# An antibody Fv against a DUF2642 protein

The target is a DUF2642 domain-containing protein from Alicyclobacillaceae. The site is a stretch of strands mixing glutamates with hydrophobic side chains, beside a proline-rich loop.

Target sequence: MTFQSMLSSFIGRIVEVFVPGSLFEGTLTSVRTSAIQVTEPPIVYSQPVVVTIPTDNIEYVRVLL

Starting Fv: VH: QVQLVQSGAEVKKPGSSVKVSCKASGGSISLLAISWVRQAPGQGLEWMGGIYRRYDVTNYAQKFQGRVTITADESTSTAYMELSSLRSEDTAVYYCARVRIIYKVPDFWGQGTLVTVSS VL: DIVMTQSPDSLAVSLGERATINCKSSQSLFDSWYGREGLAWYQQKPGQPPKLLIYWASYRASGVPDRFSGSGSGTDFTLTISSLQAEDVAVYYCQQALDTPFTFGQGTKVEIK

Computed backbone of the complex, before any changes:
């Protein structure tokens, strides 16, 4: 029923996370009460980046794969 | 909706340089990757390079290495492509395009900037 | 560099008929991070920038009509327009997104027969 419990079912999926003025893209790797983590893919010469996004900042999440 | 607005057309002499700007409007460029692609008149598309600002990575096609510099200014939400030592075969429309990291390909493009190199 | 070769160079198709464009890469485009082929298709009309149609070989971009579909894997890819419309007259390009430089095919011009 909760936003967090619904998102937990999508851990491992590629998501787009919309926040005011920005967008985070990657694999949903963690869902916690106050925050989620998205692992952004490497792009040319870079390493994957884990981004922590406070739940209060999230406008919506789109699940892609 | 983010738009990419490029600087106007330019006429340049051989041996000079051109710097094309690409301003993101209606949104933030801070988390975007930008590619530069050119198209000579009546010809196909040619990837020149890109800047992946979140990762602080710039990459160039080997053909342009040493002549192209791609930069970005987050405070103005503007990316730039500078091409030096211009020759007539550099006459083309130059596009900037936003790359979504999950696609690795441009999902929308600026309007293009015609650069004409003539003596 | 990964070479992208399209066929045919031009194609004339009657309104409402199927148009098929092929793209072949000089090496596999499978991307292990994404688990997909790094292959996109674009439409370009005169005087306009390219428009993304298909990404990851088979996924339609937002707002692209259902008549456009992509298929293929490895080195061989196809863009299909199931029922050609007048507004589909354009040049179509494939692009690989596996390794830099992210090269394009030479383009296929589609016309009404």
């Amino acid at each position: 029923m909760t936003f967090q419990s619904m998102l937990s079912s999508f851990i491992g999926r590629i998501v787009e996370v919309f926040v005011p003025g920005s967008l985070f893209e990657g694999t949903l790797t963690s869902v916690r009460t106050s925050a989620i983590q998205v692992t952004e893919p490497p792009i040319v010469y870079s390493q994957p980046v884990v981004v922590t996004i406070p739940t209060d900042n999230i406008e919506y999440v789109r699940v892609l794969l | 909706q983010v738009q990419l607005v490029q600087s106007g057309a330019e006429v340049k002499k051989p041996g000079s340089s051109v710097k094309v700007s690409c301003k993101a409007s209606g949104g933030s460029i801070s988390l975007l990757a930008i590619s530069w692609v050119r198209q000579a008149p009546g010809q196909g598309l040619e990837w020149m390079g890109g800047i992946y600002r979140r990762y602080d990575v710039t990459n160039y096609a080997q053909k342009f290495q040493g002549r192209v510099t791609i930069t970005a200014d987050e405070s103005t939400s503007t990316a730039y492509m500078e091409l030096s030592s211009l020759r007539s075969e550099d006459t083309a429309v130059y596009y900037c395009a936003r790359v979504r990291i999950i696609y690795k390909v441009p999902d929308f493009w600026g309007q293009g900037t015609l650069v004409t190199v003539s003596s | 560099d990964i070479v992208m070769t399209q066929s045919p160079d031009s194609l004339a198709v009657s309104l409402g008929e199927r148009a098929t464009i092929n793209c072949k890469s000089s090496q596999s485009l499978f991307d292990s991070w994404y688990g997909r082929e790094g292959l996109a298709w674009y439409q370009q009309k005169p005087g306009q920038p390219p428009k993304l149609l298909i990404y990851w070989a088979s996924y339609r971009a937002s707002g692209v009509p259902d008549r456009f579909s992509g298929s293929g894997s490895g080195t061989d890819f196809t863009l299909t327009i199931s029922s050609l419309q007048a507004e589909d007259v354009a040049v179509y390009y494939c692009q690989q997104a596996l390794d830099t430089p992210f090269t394009f095919g030479q383009g296929t011009k589609v016309e009404i027969k």

Every structure and binding outcome here is computed, and none is measured. Numbering is sequential along each chain. Antibody residues are marked heavy-chain or light-chain, and all others are the target's.

Initially, heavy-chain Arg100 forms salt bridges with Glu16 and Glu25, and heavy-chain Arg54 pairs with Glu40. Heavy-chain Ile101 and Ile102 lie around Glu25, while light-chain Trp33 covers the loop prolines. Each step modifies the incumbent, the best design so far.

Step 1. With proline in place of heavy-chain Leu31 and methionine in place of heavy-chain Tyr103, the variant is predicted to roughly match the starting design, which stays. Proline gives up the leucine's packing on Ser22, but heavy-chain Ile29 settles against Phe18, Ser22 and Leu23, perhaps compensating. Neither tyrosine nor methionine engages the target consistently.

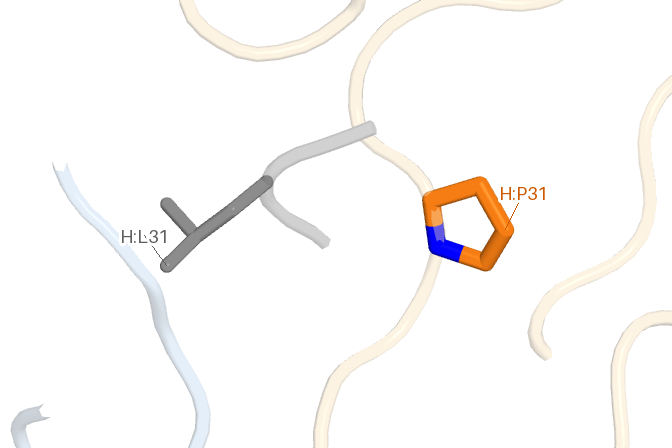
Proline (orange) replaces heavy-chain Leu31 (gray), with the old binder overlaid on the new pose and no target residue (otherwise blue) close enough to draw. Here and below, any dashes link polar atoms that lie close in one sampled model; the text goes by what most predictions agree on, which may be fewer bonds.

Step 2. Given arginine in place of heavy-chain Asn59 and phenylalanine in place of heavy-chain Ile102, the Fv is expected to bind about as tightly as the incumbent. Arginine trades packing on Tyr45 for packing on Val44 and a hydrogen bond to its backbone. Phenylalanine keeps the isoleucine's partners, adding Leu65 and a backbone hydrogen bond to Glu25. These additions bring no clear benefit, and neither substitution is kept.

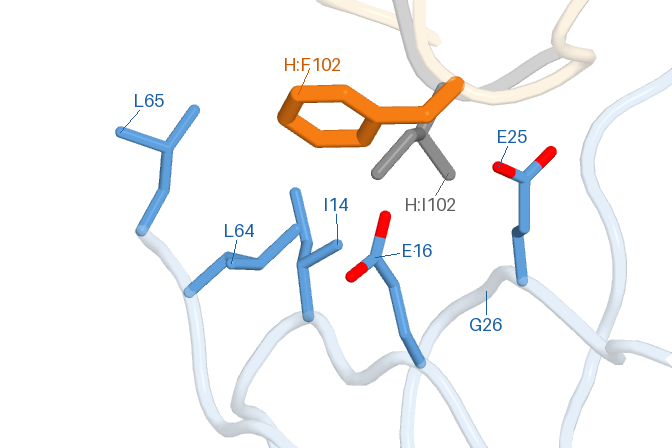
Phenylalanine replaces heavy-chain Ile102, near Ile14, Glu25, Leu64 and Leu65.

Step 3. Carrying tyrosine in place of light-chain Trp33 and phenylalanine in place of light-chain Tyr59, the Fv improves in predicted binding. The smaller ring at light-chain 33 stays on Pro41 and Pro42 but leaves Thr39 and Pro48. Phenylalanine rests against Leu65, previously only grazed, and light-chain Trp56 gains Ile14. Better hydrophobic fit at either patch could be responsible, and both substitutions go forward.

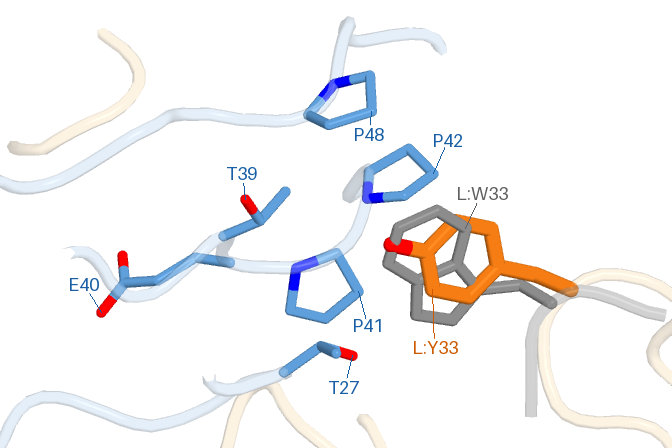
Tyrosine replaces light-chain Trp33, near Thr39, Pro41, Pro42 and Pro48.

Step 4. Proline in place of heavy-chain Gly26, with valine in place of heavy-chain Tyr52, is computed to lower affinity, so the incumbent stands. The variant cannot be placed reliably, leaving only the old contacts to reason from. Valine may fall short of Ile43, where the tyrosine rests, or proline may distort the loop where glycine skims Gly21.

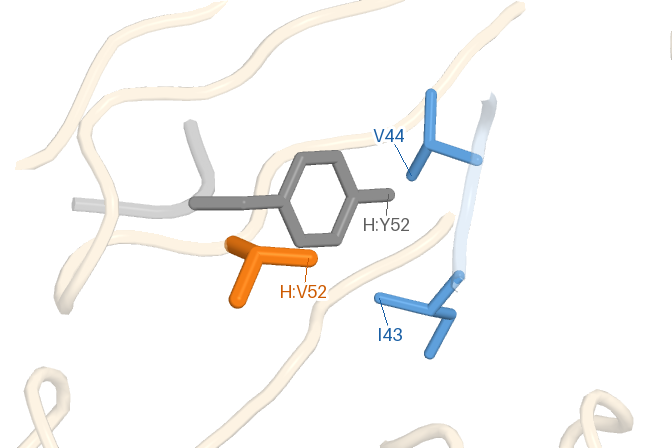
Valine replaces heavy-chain Tyr52, near Ile43 and Val44.

Step 5. With leucine in place of heavy-chain Tyr52 and proline in place of heavy-chain Ile101, the modelled Fv holds the target less firmly and is dropped. Its pose is uncertain. The isoleucine lies against Glu25, Glu40, Pro41 and Ile43, with a backbone hydrogen bond to Glu25. Proline, rigid and lacking an amide hydrogen, could disrupt this, though losing the aromatic ring on Ile43 may also matter.

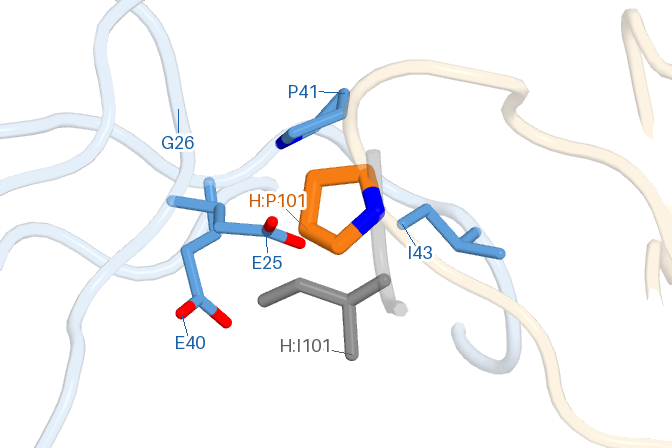
Proline replaces heavy-chain Ile101, near Glu25, Glu40, Pro41 and Ile43.

Step 6. Once histidine stands in place of heavy-chain Arg54 and glutamine in place of light-chain Tyr33, the predicted interaction is severely undermined. No dependable complex emerges, and the incumbent stays. Histidine, shorter and mostly neutral, is unlikely to reproduce the arginine's salt bridge to Glu40 and hydrogen bond to the Leu23 backbone. Glutamine also removes the aromatic face from Pro41 and Pro42.

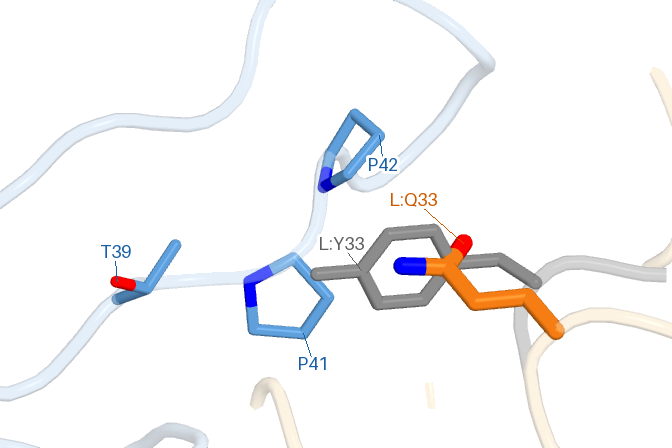
Glutamine replaces light-chain Tyr33, near Thr39, Pro41 and Pro42.

Step 7. If methionine goes in place of heavy-chain Tyr55 and alanine in place of heavy-chain Arg100, the incumbent remains by far the better predicted binder. The variant's position is unresolved, but alanine cannot form the salt bridges to Glu16 and Glu25, nor can methionine donate the tyrosine's hydrogen bond to the Pro41 backbone. Either loss could contribute.

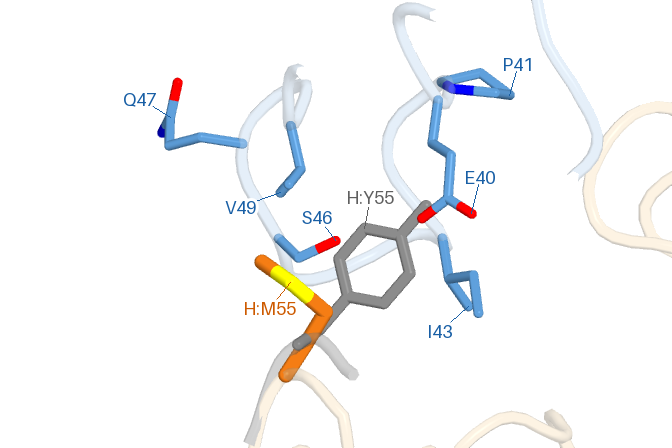
Methionine replaces heavy-chain Tyr55, near Glu40, Pro41, Ile43 and Val49.

Step 8. Given tyrosine in place of heavy-chain Arg100 and threonine in place of heavy-chain Ile102, the Fv is expected to bind far less tightly and is set aside. Again there is no trustworthy pose. Tyrosine offers the glutamates bulk without positive charge, and threonine presumably covers Ile14 less well than isoleucine does.

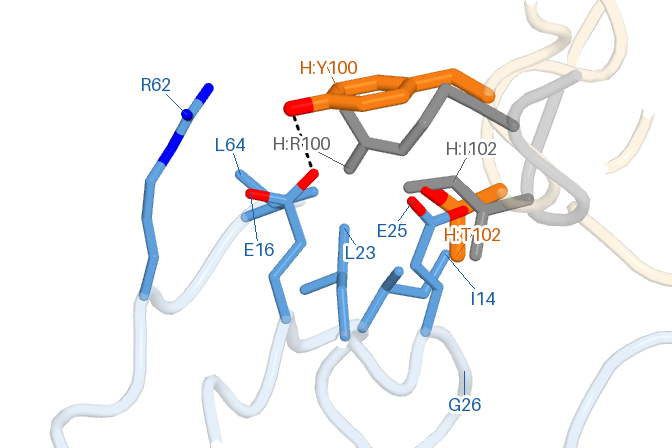
Tyrosine and threonine replace heavy-chain Arg100 and Ile102, near Ile14, Glu16, Leu23 and Glu25.

Step 9. Carrying serine in place of heavy-chain Leu31 and tyrosine in place of light-chain Phe59, the Fv improves greatly in predicted binding and becomes the incumbent. The contacts do not explain this: serine only brushes Gly21 and Ser22, and the restored tyrosine eases away from Leu65. A small polar residue may suit this edge better than leucine, but its effect is not isolated.

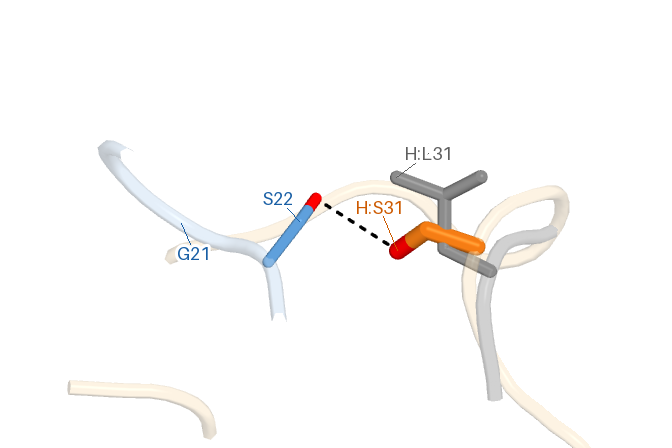
Serine replaces heavy-chain Leu31, near Gly21 and Ser22.

Step 10. Asparagine in place of heavy-chain Gly26, with arginine in place of light-chain Tyr33, is computed to lower affinity sharply. The variant finds no convincing pose and is discarded. Aromatic rings stack well on proline, so arginine may be a poor partner for Pro41 and Pro42. The glycine hardly meets the target, but its flexibility could matter.

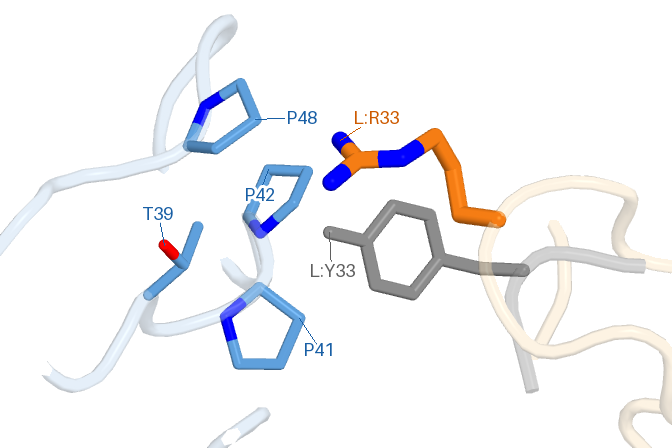
Arginine replaces light-chain Tyr33, near Pro41, Pro42 and Pro48.

Step 11. With arginine in place of heavy-chain Tyr52 and leucine in place of light-chain Trp56, the modelled Fv holds the target far less firmly, so neither is kept. Arginine gains a salt bridge to Glu40 but surrenders the packing on Ile43 and Val44. Leucine loses Ile14 and Leu64 and scarcely reaches Leu65. The Fv shifts, and new hydrogen bonds to Ser22 and the Thr27 backbone apparently cannot repay the lost packing.

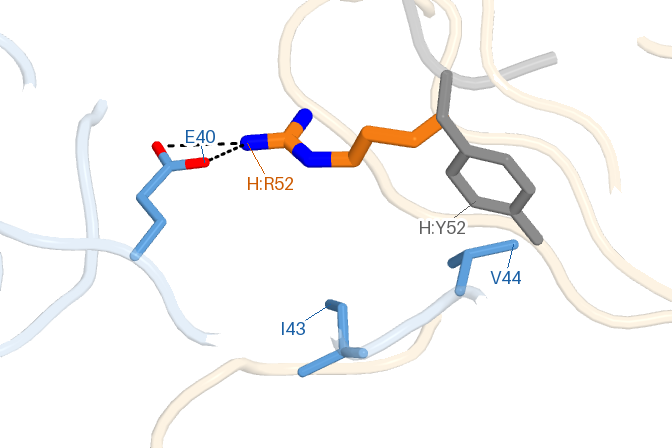
Arginine replaces heavy-chain Tyr52, near Glu40, Ile43 and Val44.

Step 12. Once arginine stands in place of heavy-chain Ser28 and tyrosine in place of heavy-chain Arg98, the predicted interaction is greatly weakened, and the incumbent stays. The old residues merely graze Gly21 and Leu23 respectively, and the variant has no reliable placement, so contacts explain little. The arginine at the base of heavy-chain CDR3 may support that loop's shape.

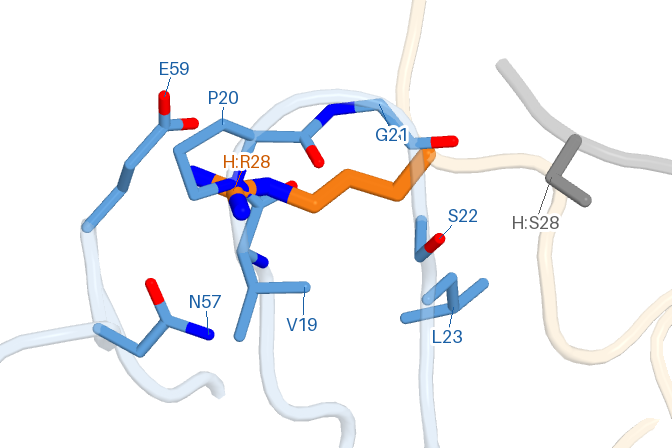
Arginine replaces heavy-chain Ser28, with the variant overlaid on the earlier pose near Pro20, Gly21, Ser22 and Leu23.

Step 13. If threonine goes in place of heavy-chain Gly26 and valine in place of light-chain Asp99, the incumbent remains much the better predicted binder. The aspartate's hydrogen bond to Tyr45 disappears, and neither new residue makes lasting contact. Light-chain contacts with Ile14, Leu64 and the Leu65 backbone also go. Together these losses seem to outweigh a new hydrogen bond to Ser22 and packing on Leu65.

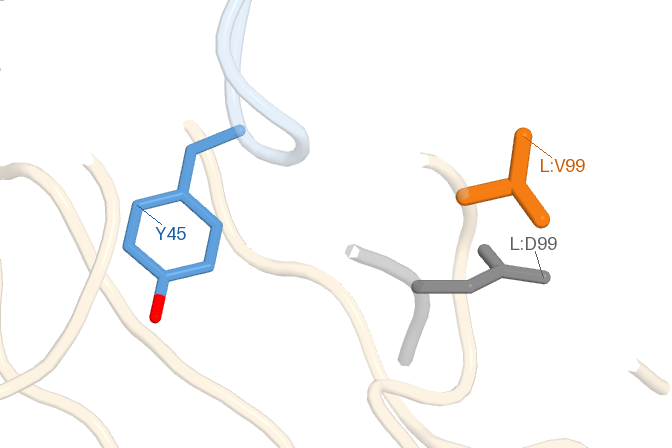
Valine replaces light-chain Asp99, near Tyr45.

Step 14. Given arginine in place of heavy-chain Tyr55 and glutamate in place of light-chain Ala61, the Fv is expected to bind more tightly, and both go forward. Arginine preserves the packing on Ile43 and Val49 while adding a salt bridge to Glu40 and hydrogen bonds to Ser46 and the backbones of Pro41 and Gln47. Light-chain 61 has no steady contact before or after, so the arginine is the likelier cause, though it is not tested alone.

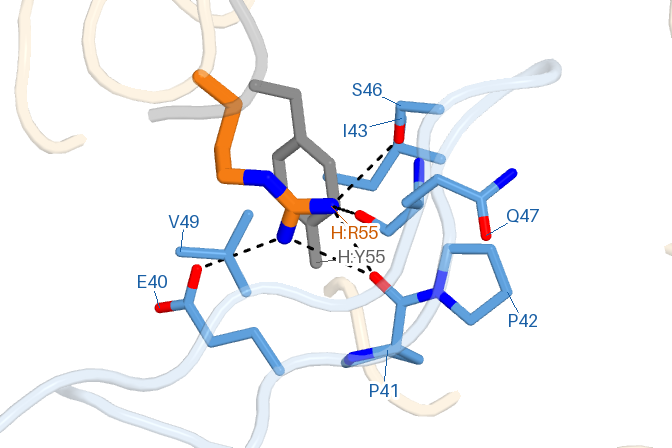
Arginine replaces heavy-chain Tyr55, near Glu40, Pro41, Ile43, Ser46, Gln47 and Val49.

Step 15. Carrying tyrosine in place of heavy-chain Arg98 and lysine in place of heavy-chain Ile102, the Fv is badly impaired in predicted binding and is dropped. No clear pose emerges. Lysine might complement Glu25, but would put charge against hydrophobic Ile14. The same tyrosine appears in step 12, however, and could account for both declines.

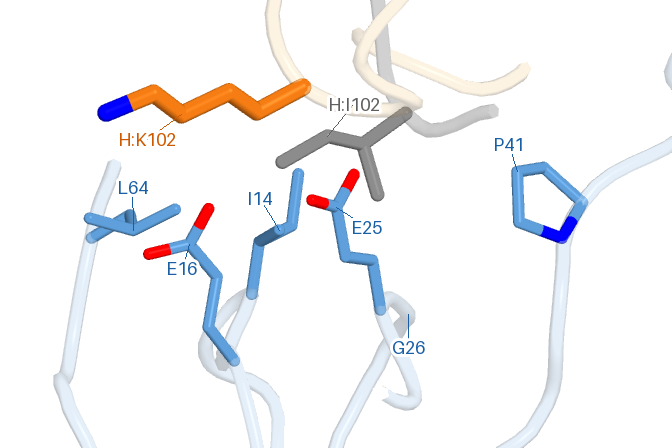
Lysine replaces heavy-chain Ile102, near Ile14, Glu16, Glu25 and Leu64.

Step 16. Glycine in place of heavy-chain Arg100, with tryptophan in place of light-chain Tyr33, is computed to lower affinity steeply. The pose is undetermined, and the incumbent stands. Tryptophan fits the prolines in the starting design, so suspicion falls mainly on losing the arginine's salt bridges to Glu16 and Glu25.

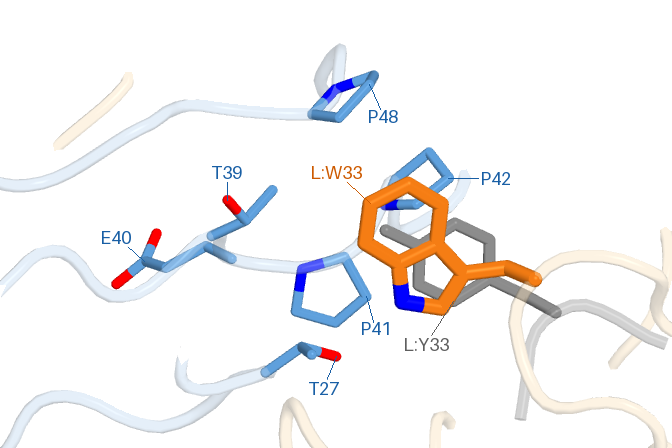
Tryptophan replaces light-chain Tyr33, near Thr39, Pro41, Pro42 and Pro48.

The best design overall comes from step 14, with heavy-chain Ser31 and Arg55 and light-chain Tyr33 and Glu61. Its interface is confidently modelled, and its predicted binding is far better than at the start.

Final Fv: VH: QVQLVQSGAEVKKPGSSVKVSCKASGGSISSLAISWVRQAPGQGLEWMGGIYRRRDVTNYAQKFQGRVTITADESTSTAYMELSSLRSEDTAVYYCARVRIIYKVPDFWGQGTLVTVSS VL: DIVMTQSPDSLAVSLGERATINCKSSQSLFDSYYGREGLAWYQQKPGQPPKLLIYWASYRESGVPDRFSGSGSGTDFTLTISSLQAEDVAVYYCQQALDTPFTFGQGTKVEIK

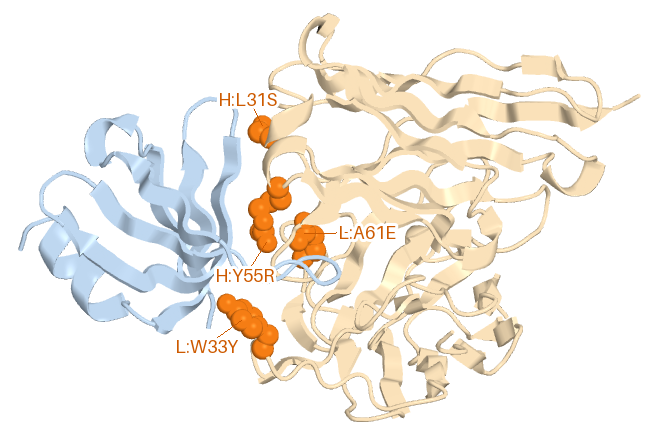
The final complex shows the target in pale blue and the Fv in pale orange, with side chains that differ from the start as orange spheres.

Against this target, the predictions favor arginines on the glutamates, surrounded by intact hydrophobic packing. Heavy-chain Arg100 serves Glu16 and Glu25, while heavy-chain Arg54 and Arg55 serve Glu40. They favor aliphatic residues at heavy-chain 101 and 102, with the backbone hydrogen bond to Glu25 preserved, although phenylalanine appears tolerated at the latter. Aromatic rings suit heavy-chain 52 on Ile43, light-chain 33 on the prolines, and light-chain 56 on Ile14 and Leu64. At the edge, a small polar residue at heavy-chain 31 accompanies the largest predicted gain.

The predictions disfavor removing the arginines that meet the glutamates, buying a salt bridge at the cost of aromatic packing, and disturbing heavy-chain Gly26 or Arg98, which may shape their loops. Because the substitutions come in pairs, each single-position preference remains an inference.